# Minibinder edits against a winged helix-turn-helix regulator

The target was a winged helix-turn-helix transcriptional regulator from Candidatus Verstraetearchaeota.

Target sequence: MSRLLKKYIKSIIEVYLLDGRIIRGRLVQIDEETMDIFLENCIDSEGRSSPATVIMGGSVLYINILSPPSKETLEDRILRILANNSNITIAEIAKILNIKPSSVRSAISRLKKKGLLFGNEANIEKNK

Starting binder: SLTEDEALRRVSPRERELLRMAIASLRRQIPGLSPEEVAARLVIVEPTPEERRIMEAALRRLA

Predicted starting complex, target first:
């Protein structure tokens, strides 16, 4: 029934809404009959973040799959932190994760190359 | 409350299951959240403000 999109559970997806907003997050569950969607670690096209977002299918225009499904990685942990903290710096992320800032910068660079970050120009680039 | 009980009855069983899953997921990410804190952090996207209000009331009843 929901077989085509359910194989992308744990993927990063973008949900394009009828009101023009775009919400990006990790797919946790989808009901393909209704297009009701549950996402984790979300950020929207206006830069607002949420640890959890439920999108009812009447709001959905279409969906992009941005990544294959995967276990939570350093990149996913960073996305979760960004979803919970709109103005956080690289140094603060490194402290939360107990890793070097250079490792955070490398992971953020990979996220940017993959097109997985919205509105990253001000806060992430000001890492000093 | 009476409004939250009415909202819960108007939300479908499938929608209730989705809300329960989202609540559980949020509490796994951030242990110890009160129902009020769950309601403040979980974002619900609905086509209309009234449907969103109903879902948010149901969420508060389920959390």
């Amino acid at each position: 029934m929901s077989r085509l999109l359910k194989k992308y559970i744990k993927s990063i997806i973008e949900v394009y809404l009828l009101d023009g907003r775009i919400i990006r997050g990790r797919l946790v569950q989808i009901d393909e009959e209704t297009m009701d969607i549950f996402l984790e670690n979300c950020i929207d096209s206006e830069g607002r973040s949420s640890p959890a977002t439920v999108i009812m299918g009447g709001s959905v225009l279409y969906i992009n799959i941005l990544s294959p499904p995967s276990k939570e990685t350093l990149e996913d942990r960073i996305l979760r932190i960004l979803a919970n903290n709109s103005n956080i710096t690289i140094a603060e992320i490194a402290k939360i994760l107990n890793i070097k800032p250079s490792s955070v910068r490398s992971a953020i660079s990979r996220l940017k190359k993959k097109g997985l970050l919205f509105g990253n120009e001000a806060n992430i680039e000001k890492n000093k | 409350s009476l409004t939250e009980d009415e909202a819960l009855r108007r939300v479908s069983p499938r929608e209730r299951e989705l809300l329960r899953m989202a609540i559980a997921s949020l509490r796994r990410q951030i242990p110890g959240l009160s129902p009020e804190e769950v309601a403040a952090r979980l974002v619900i996207v609905e086509p209309t403000p009234e449907e969103r209000r109903i879902m948010e009331a149901a969420l508060r009843r389920l959390a």

All structures and outcomes here were computed predictions, with no experimental confirmation.

## M21R

Binder M21, in helix 2, lay against target Q29 and F38. When modeled, M21R appeared to impair binding, and the starting design was retained. Arginine hydrogen-bonded to target Q29 but left F38, suggesting that nonpolar contact with the ring was worth more than the new bond.

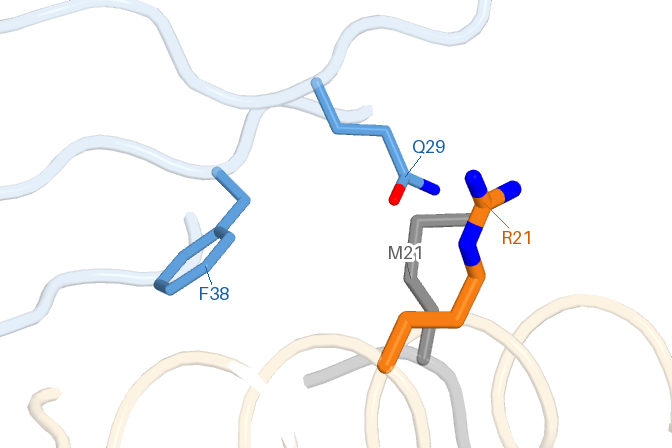
M21R beside target Q29 and F38, with the old side chain gray, the new one orange and target residues blue. Throughout, dashed lines are the polar contacts of just the one model drawn; the text counts only contacts that most of the models share.

## L42V

Binder L42, in the loop before strand 1, rested on target V54. The predicted effect of L42V was stronger binding, and it became the best design so far. Valine only grazed target A52 and V54, but binder R28 gained a salt bridge to target E40, and binder Q29 settled against target P51. The shorter, beta-branched side chain may have helped helix 2 seat better.

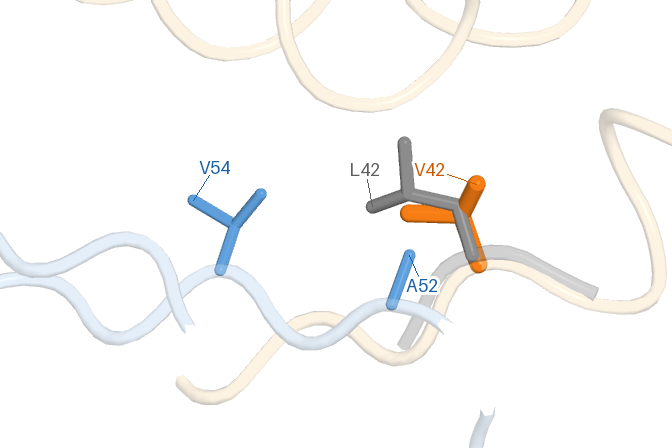
L42V beside target A52 and V54.

## R14L/R41Y

Binder R14, in helix 2, formed a salt bridge with target D31, while binder R41, in helix 3, skimmed target S50, P51 and A52. Variant R14L/R41Y showed a large loss in predicted affinity and was dropped. No reliable binding arrangement emerged. Leucine may have suited the acidic patch poorly, but neither edit was tested alone.

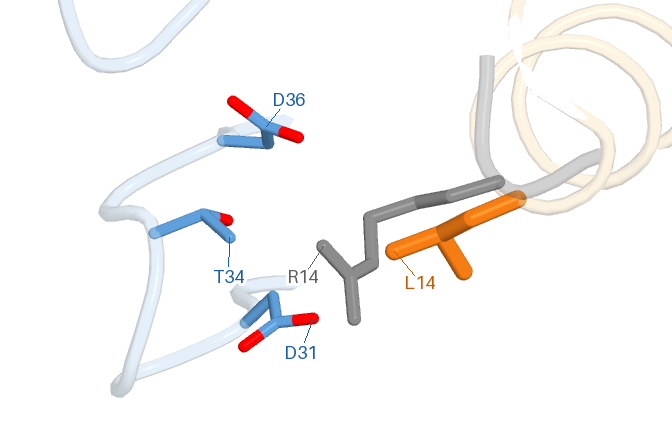
R14L laid onto the earlier design's pose, near target D31, T34 and D36.

## A22G

Binder A22, in helix 2, sat against target F38. With A22G, binding was expected to be severely compromised, so alanine stayed. The binder could not be placed with confidence. Glycine removed the methyl group that met the ring, and its flexibility may also have destabilized the helix.

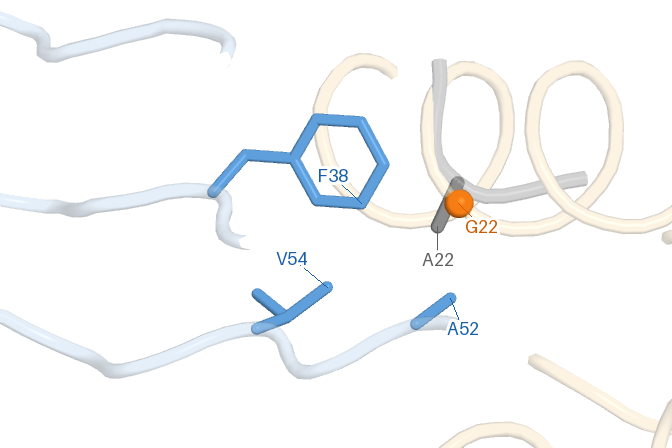
A22G near target F38, A52 and V54.

## S25K/E46T

Binder S25, in helix 2, touched target F38 and hydrogen-bonded to E40; binder loop residue E46 lay on target M56. Predicted binding for S25K/E46T was much weaker than for the best design so far, and neither edit was kept.

Threonine retained target M56 and added a backbone hydrogen bond to S59. Lysine touched target F38 and E40 without the hydrogen bond. Binder R28 lost its salt bridge and binder Q29 lost its hold on target P51, so the long lysine may have disturbed this polar cluster, although its effect was not isolated.

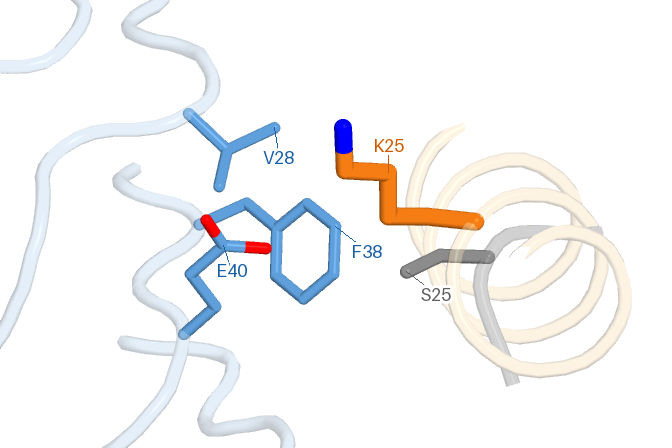
S25K near target V28, F38 and E40.

## Q29M/V45S

Binder Q29, in helix 2, hydrogen-bonded to the target's P51 backbone and touched R80. Binder V45, in strand 1, paired its backbone with target V54 and M56 and nestled against L17 and I55. When modeled, Q29M/V45S appeared to impair binding greatly and was discarded. No dependable pose remained. Losing glutamine's hydrogen bond, valine's hydrophobic contacts or both could account for this.

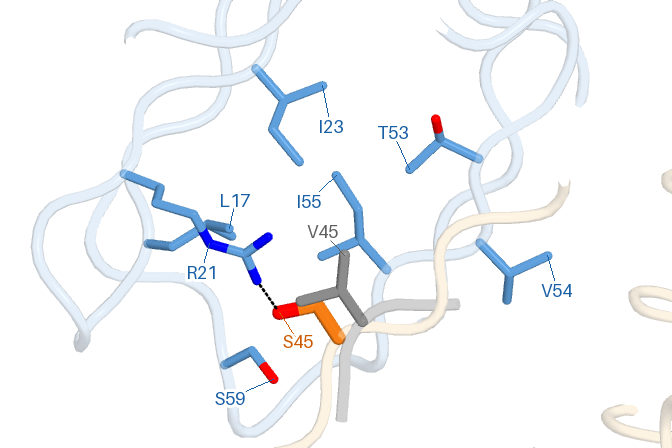
V45S near target L17, V54 and I55.

## R14N

R14N replaced the binder arginine that paired with target D31. Predicted binding was neither stronger nor weaker, and arginine stayed. Asparagine hydrogen-bonded to target D31 and D36, suggesting that neutral polar contacts could stand in for the salt bridge.

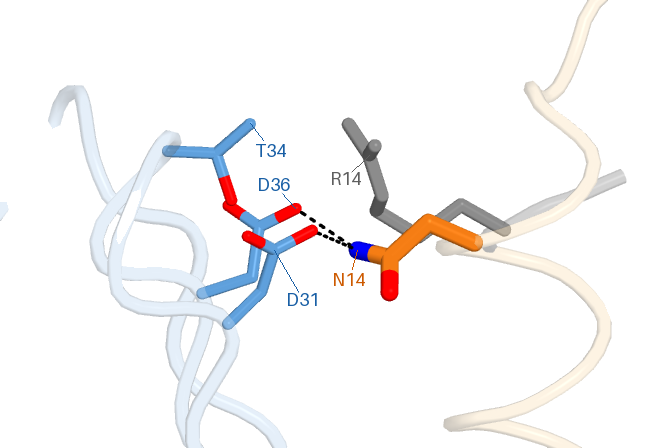
R14N near target D31, T34 and D36.

## V43L

Binder V43, in strand 1, contacted target S50 and T53 and shared backbone hydrogen bonds with A52 and V54. Variant V43L lost predicted affinity and was not kept. Leucine preserved those contacts, while binder R41 gained a backbone hydrogen bond to target S50 and binder Q29 eased off target P51. These shifts offered no clear explanation; valine's greater preference for strands may have mattered.

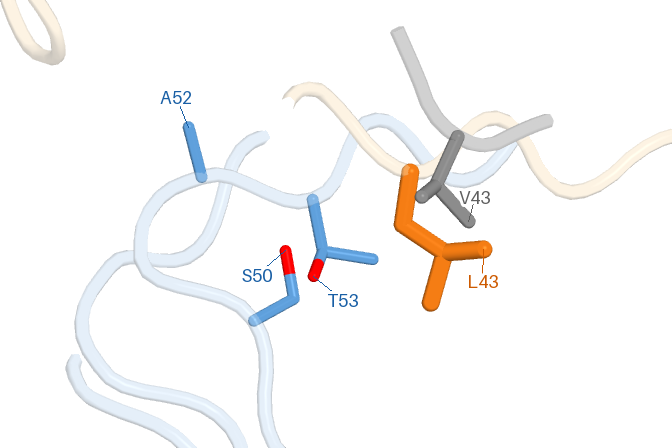
V43L near target S50, A52 and T53.

## Q29K

Binder Q29 bonded to the target's P51 backbone and leaned on target R80. If Q29K were made, binding would be expected to suffer greatly, so glutamine was retained. The complex could not be modeled confidently. Lysine plausibly disrupted the hydrogen bond while bringing a positive charge close to the target arginine.

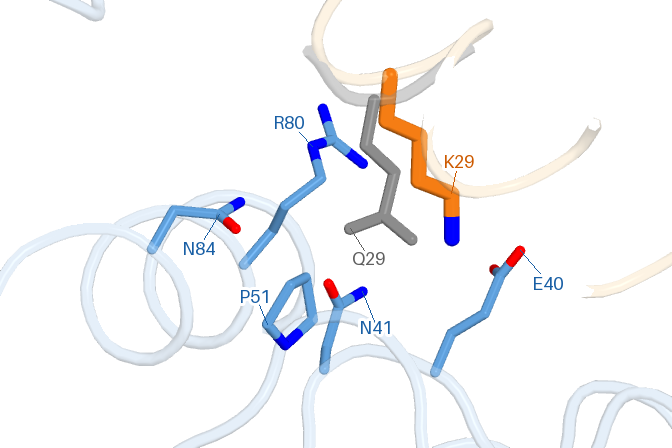
Q29K laid onto the earlier design's pose, near target P51, R80 and N84.

## E46A/A57L

Binder E46 lay on target M56, whereas binder A57, in helix 4, had no consistent target contact. Predicted binding for E46A/A57L was greatly improved over the best design so far, and both edits were carried forward.

Alanine kept target M56 and gained a backbone hydrogen bond to S59, while leucine still made no lasting contact. Binder P47 reached target M56 and binder L18 reached target Q29, but binder E15 left target M56 and sat near D36. Removing glutamate may have let the loop settle, or leucine may have stabilized helix 4. The new bond was no guarantee, since S25K/E46T also had it.

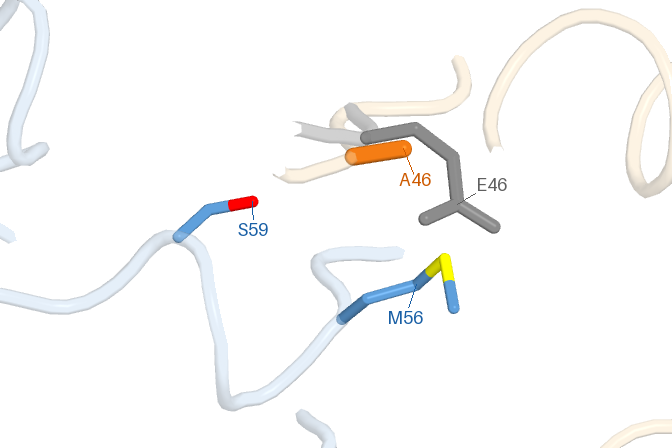
E46A beside target M56 and S59.

## A22W/A46Y

Binder A22 faced target F38, and binder A46 contacted target M56 and S59. When modeled, A22W/A46Y appeared to impair binding badly, so both alanines stayed. The binder had no trustworthy placement. Tryptophan may have been too bulky to fit against target F38, though the tyrosine could also have contributed.

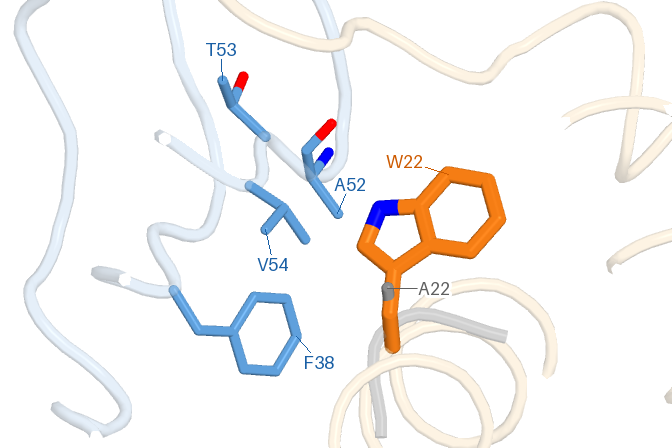
A22W near target F38, A52 and V54.

## E15Q/V42I

Binder E15, in helix 2, sat near the similarly charged target D36, and binder V42 brushed target A52 and V54. The predicted effect of E15Q/V42I was stronger binding, making this the best design so far. Glutamine lightly touched target D36 and M56, while isoleucine, also beta-branched, kept valine's faint contacts. Relief of charge repulsion was a plausible reason, but the edits were not separated.

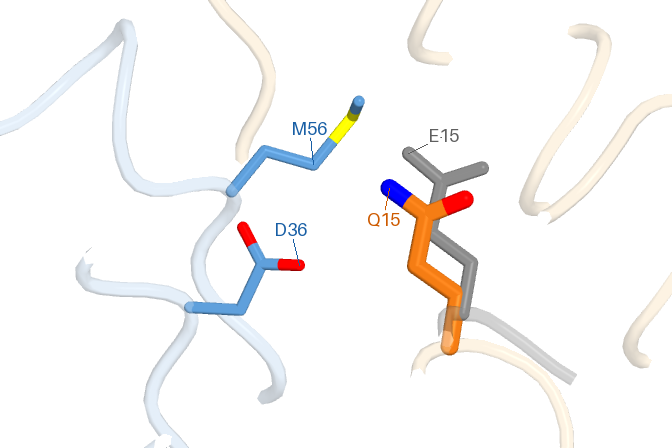
E15Q beside target D36 and M56.

## I44M/P47I

Binder I44, in strand 1, grazed target V54, and binder loop residue P47 rested on target M56 and G58. Variant I44M/P47I showed a loss in computed affinity and was set aside. Methionine met target V54 more fully. Isoleucine kept target G58, lost M56 and made a backbone hydrogen bond to S59 as binder A46 lost its own. Proline's rigidity may have organized this loop, though either edit could have been responsible.

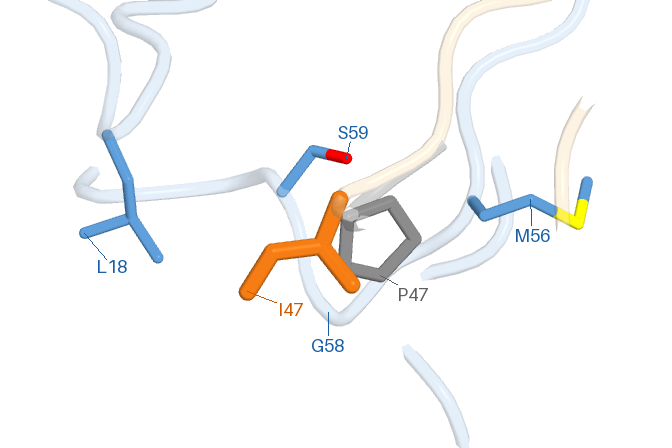
P47I near target M56, G58 and S59.

## L18T/V43L

Binder L18, in helix 2, contacted target Q29 and D36, while binder V43 lay against target S50 and T53. With L18T/V43L, binding was expected to be compromised, so the pair was dropped. Threonine touched target V54 instead, and binder L43 retained the strand contacts. Binder R14 shifted from target D31 toward E33, and binder A46 lost its bond to target S59. V43L had already been unfavorable alone, leaving threonine's share uncertain.

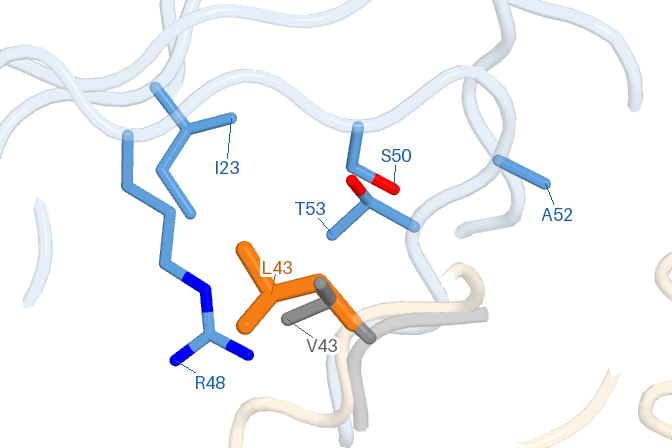
V43L near target I23, S50, A52 and T53.

## L18V/A22K

Binder L18 met target Q29 and D36, and binder A22, one helical turn along, met target F38. For L18V/A22K, predicted binding fell far below that of the best design so far, which was retained. No convincing complex emerged. Crowding by lysine would agree with the A22W/A46Y result, although neither large residue was tested alone.

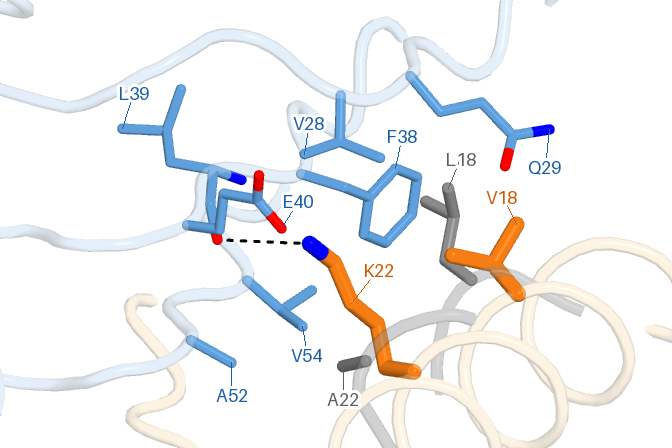
A22K and L18V near target Q29, F38, E40 and V54.

## R14S

Binder R14 now formed salt bridges with target D31 and E33. When modeled, R14S appeared to leave binding essentially unaffected and was not adopted. Serine hydrogen-bonded to target D31, again suggesting that a polar partner was enough.

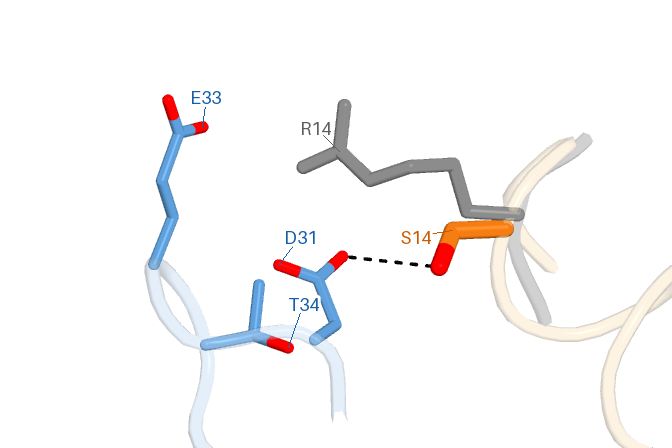
R14S near target D31, E33 and T34.

## L18F/R41L

Binder L18 lay against target Q29 and D36, and binder R41 brushed target S50, P51 and A52. The predicted effect of L18F/R41L was weaker binding, and neither edit was kept. Phenylalanine spread across target Q29, I30, D31, D36, I37 and F38, while binder L41 remained peripheral. The ring may have shielded acidic groups from water, or losing arginine may have been costly.

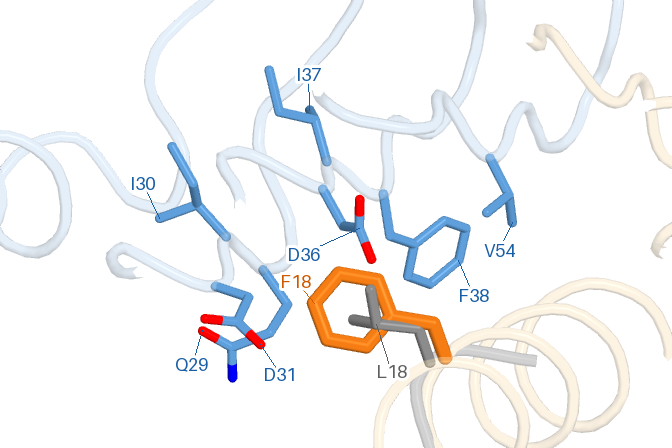
L18F near target Q29, D31, D36 and F38.

## E15Q/L42I/E46A/A57L

The overall best design carried these four edits and was predicted to bind far better than the starting design.

Final binder: SLTEDEALRRVSPRQRELLRMAIASLRRQIPGLSPEEVAARIVIVAPTPEERRIMELALRRLA

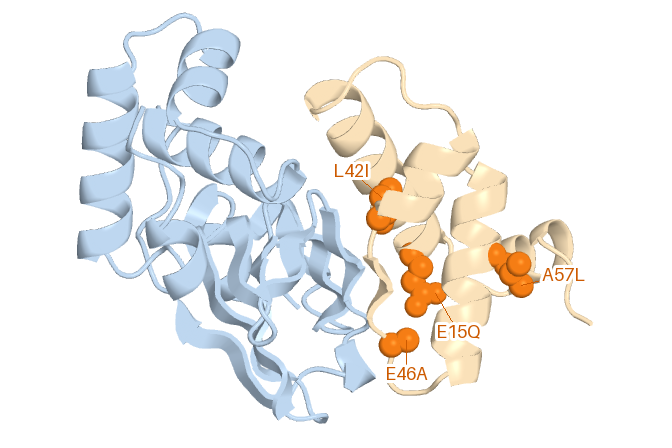
The final complex, with the target pale blue, the binder pale orange and the side chains of E15Q/L42I/E46A/A57L as orange spheres.

The predictions favored an interface carried by binder helix 2, strand 1 and the following loop. Against target F38, they preferred the binder's nonpolar M21 and small A22. Binder S25, R28 and Q29 supplied polar contacts around target E40 and P51. Near the target's acidic D31 and D36, binder position 14 accepted arginine, asparagine or serine, and the best design had neutral Q15 and aliphatic L18.

Along the target's strand, the predictions favored beta-branched residues at binder position 42 and valines at 43 and 45, followed by small A46 and rigid P47 over target M56.

The clearest binder residues to avoid were arginine at 21, glycine at 22, lysine at 29 and leucine at 43. Paired edits also argued, less certainly, against leucine at 14, phenylalanine at 18, bulk at 22 or 25, serine at 45 and replacing P47.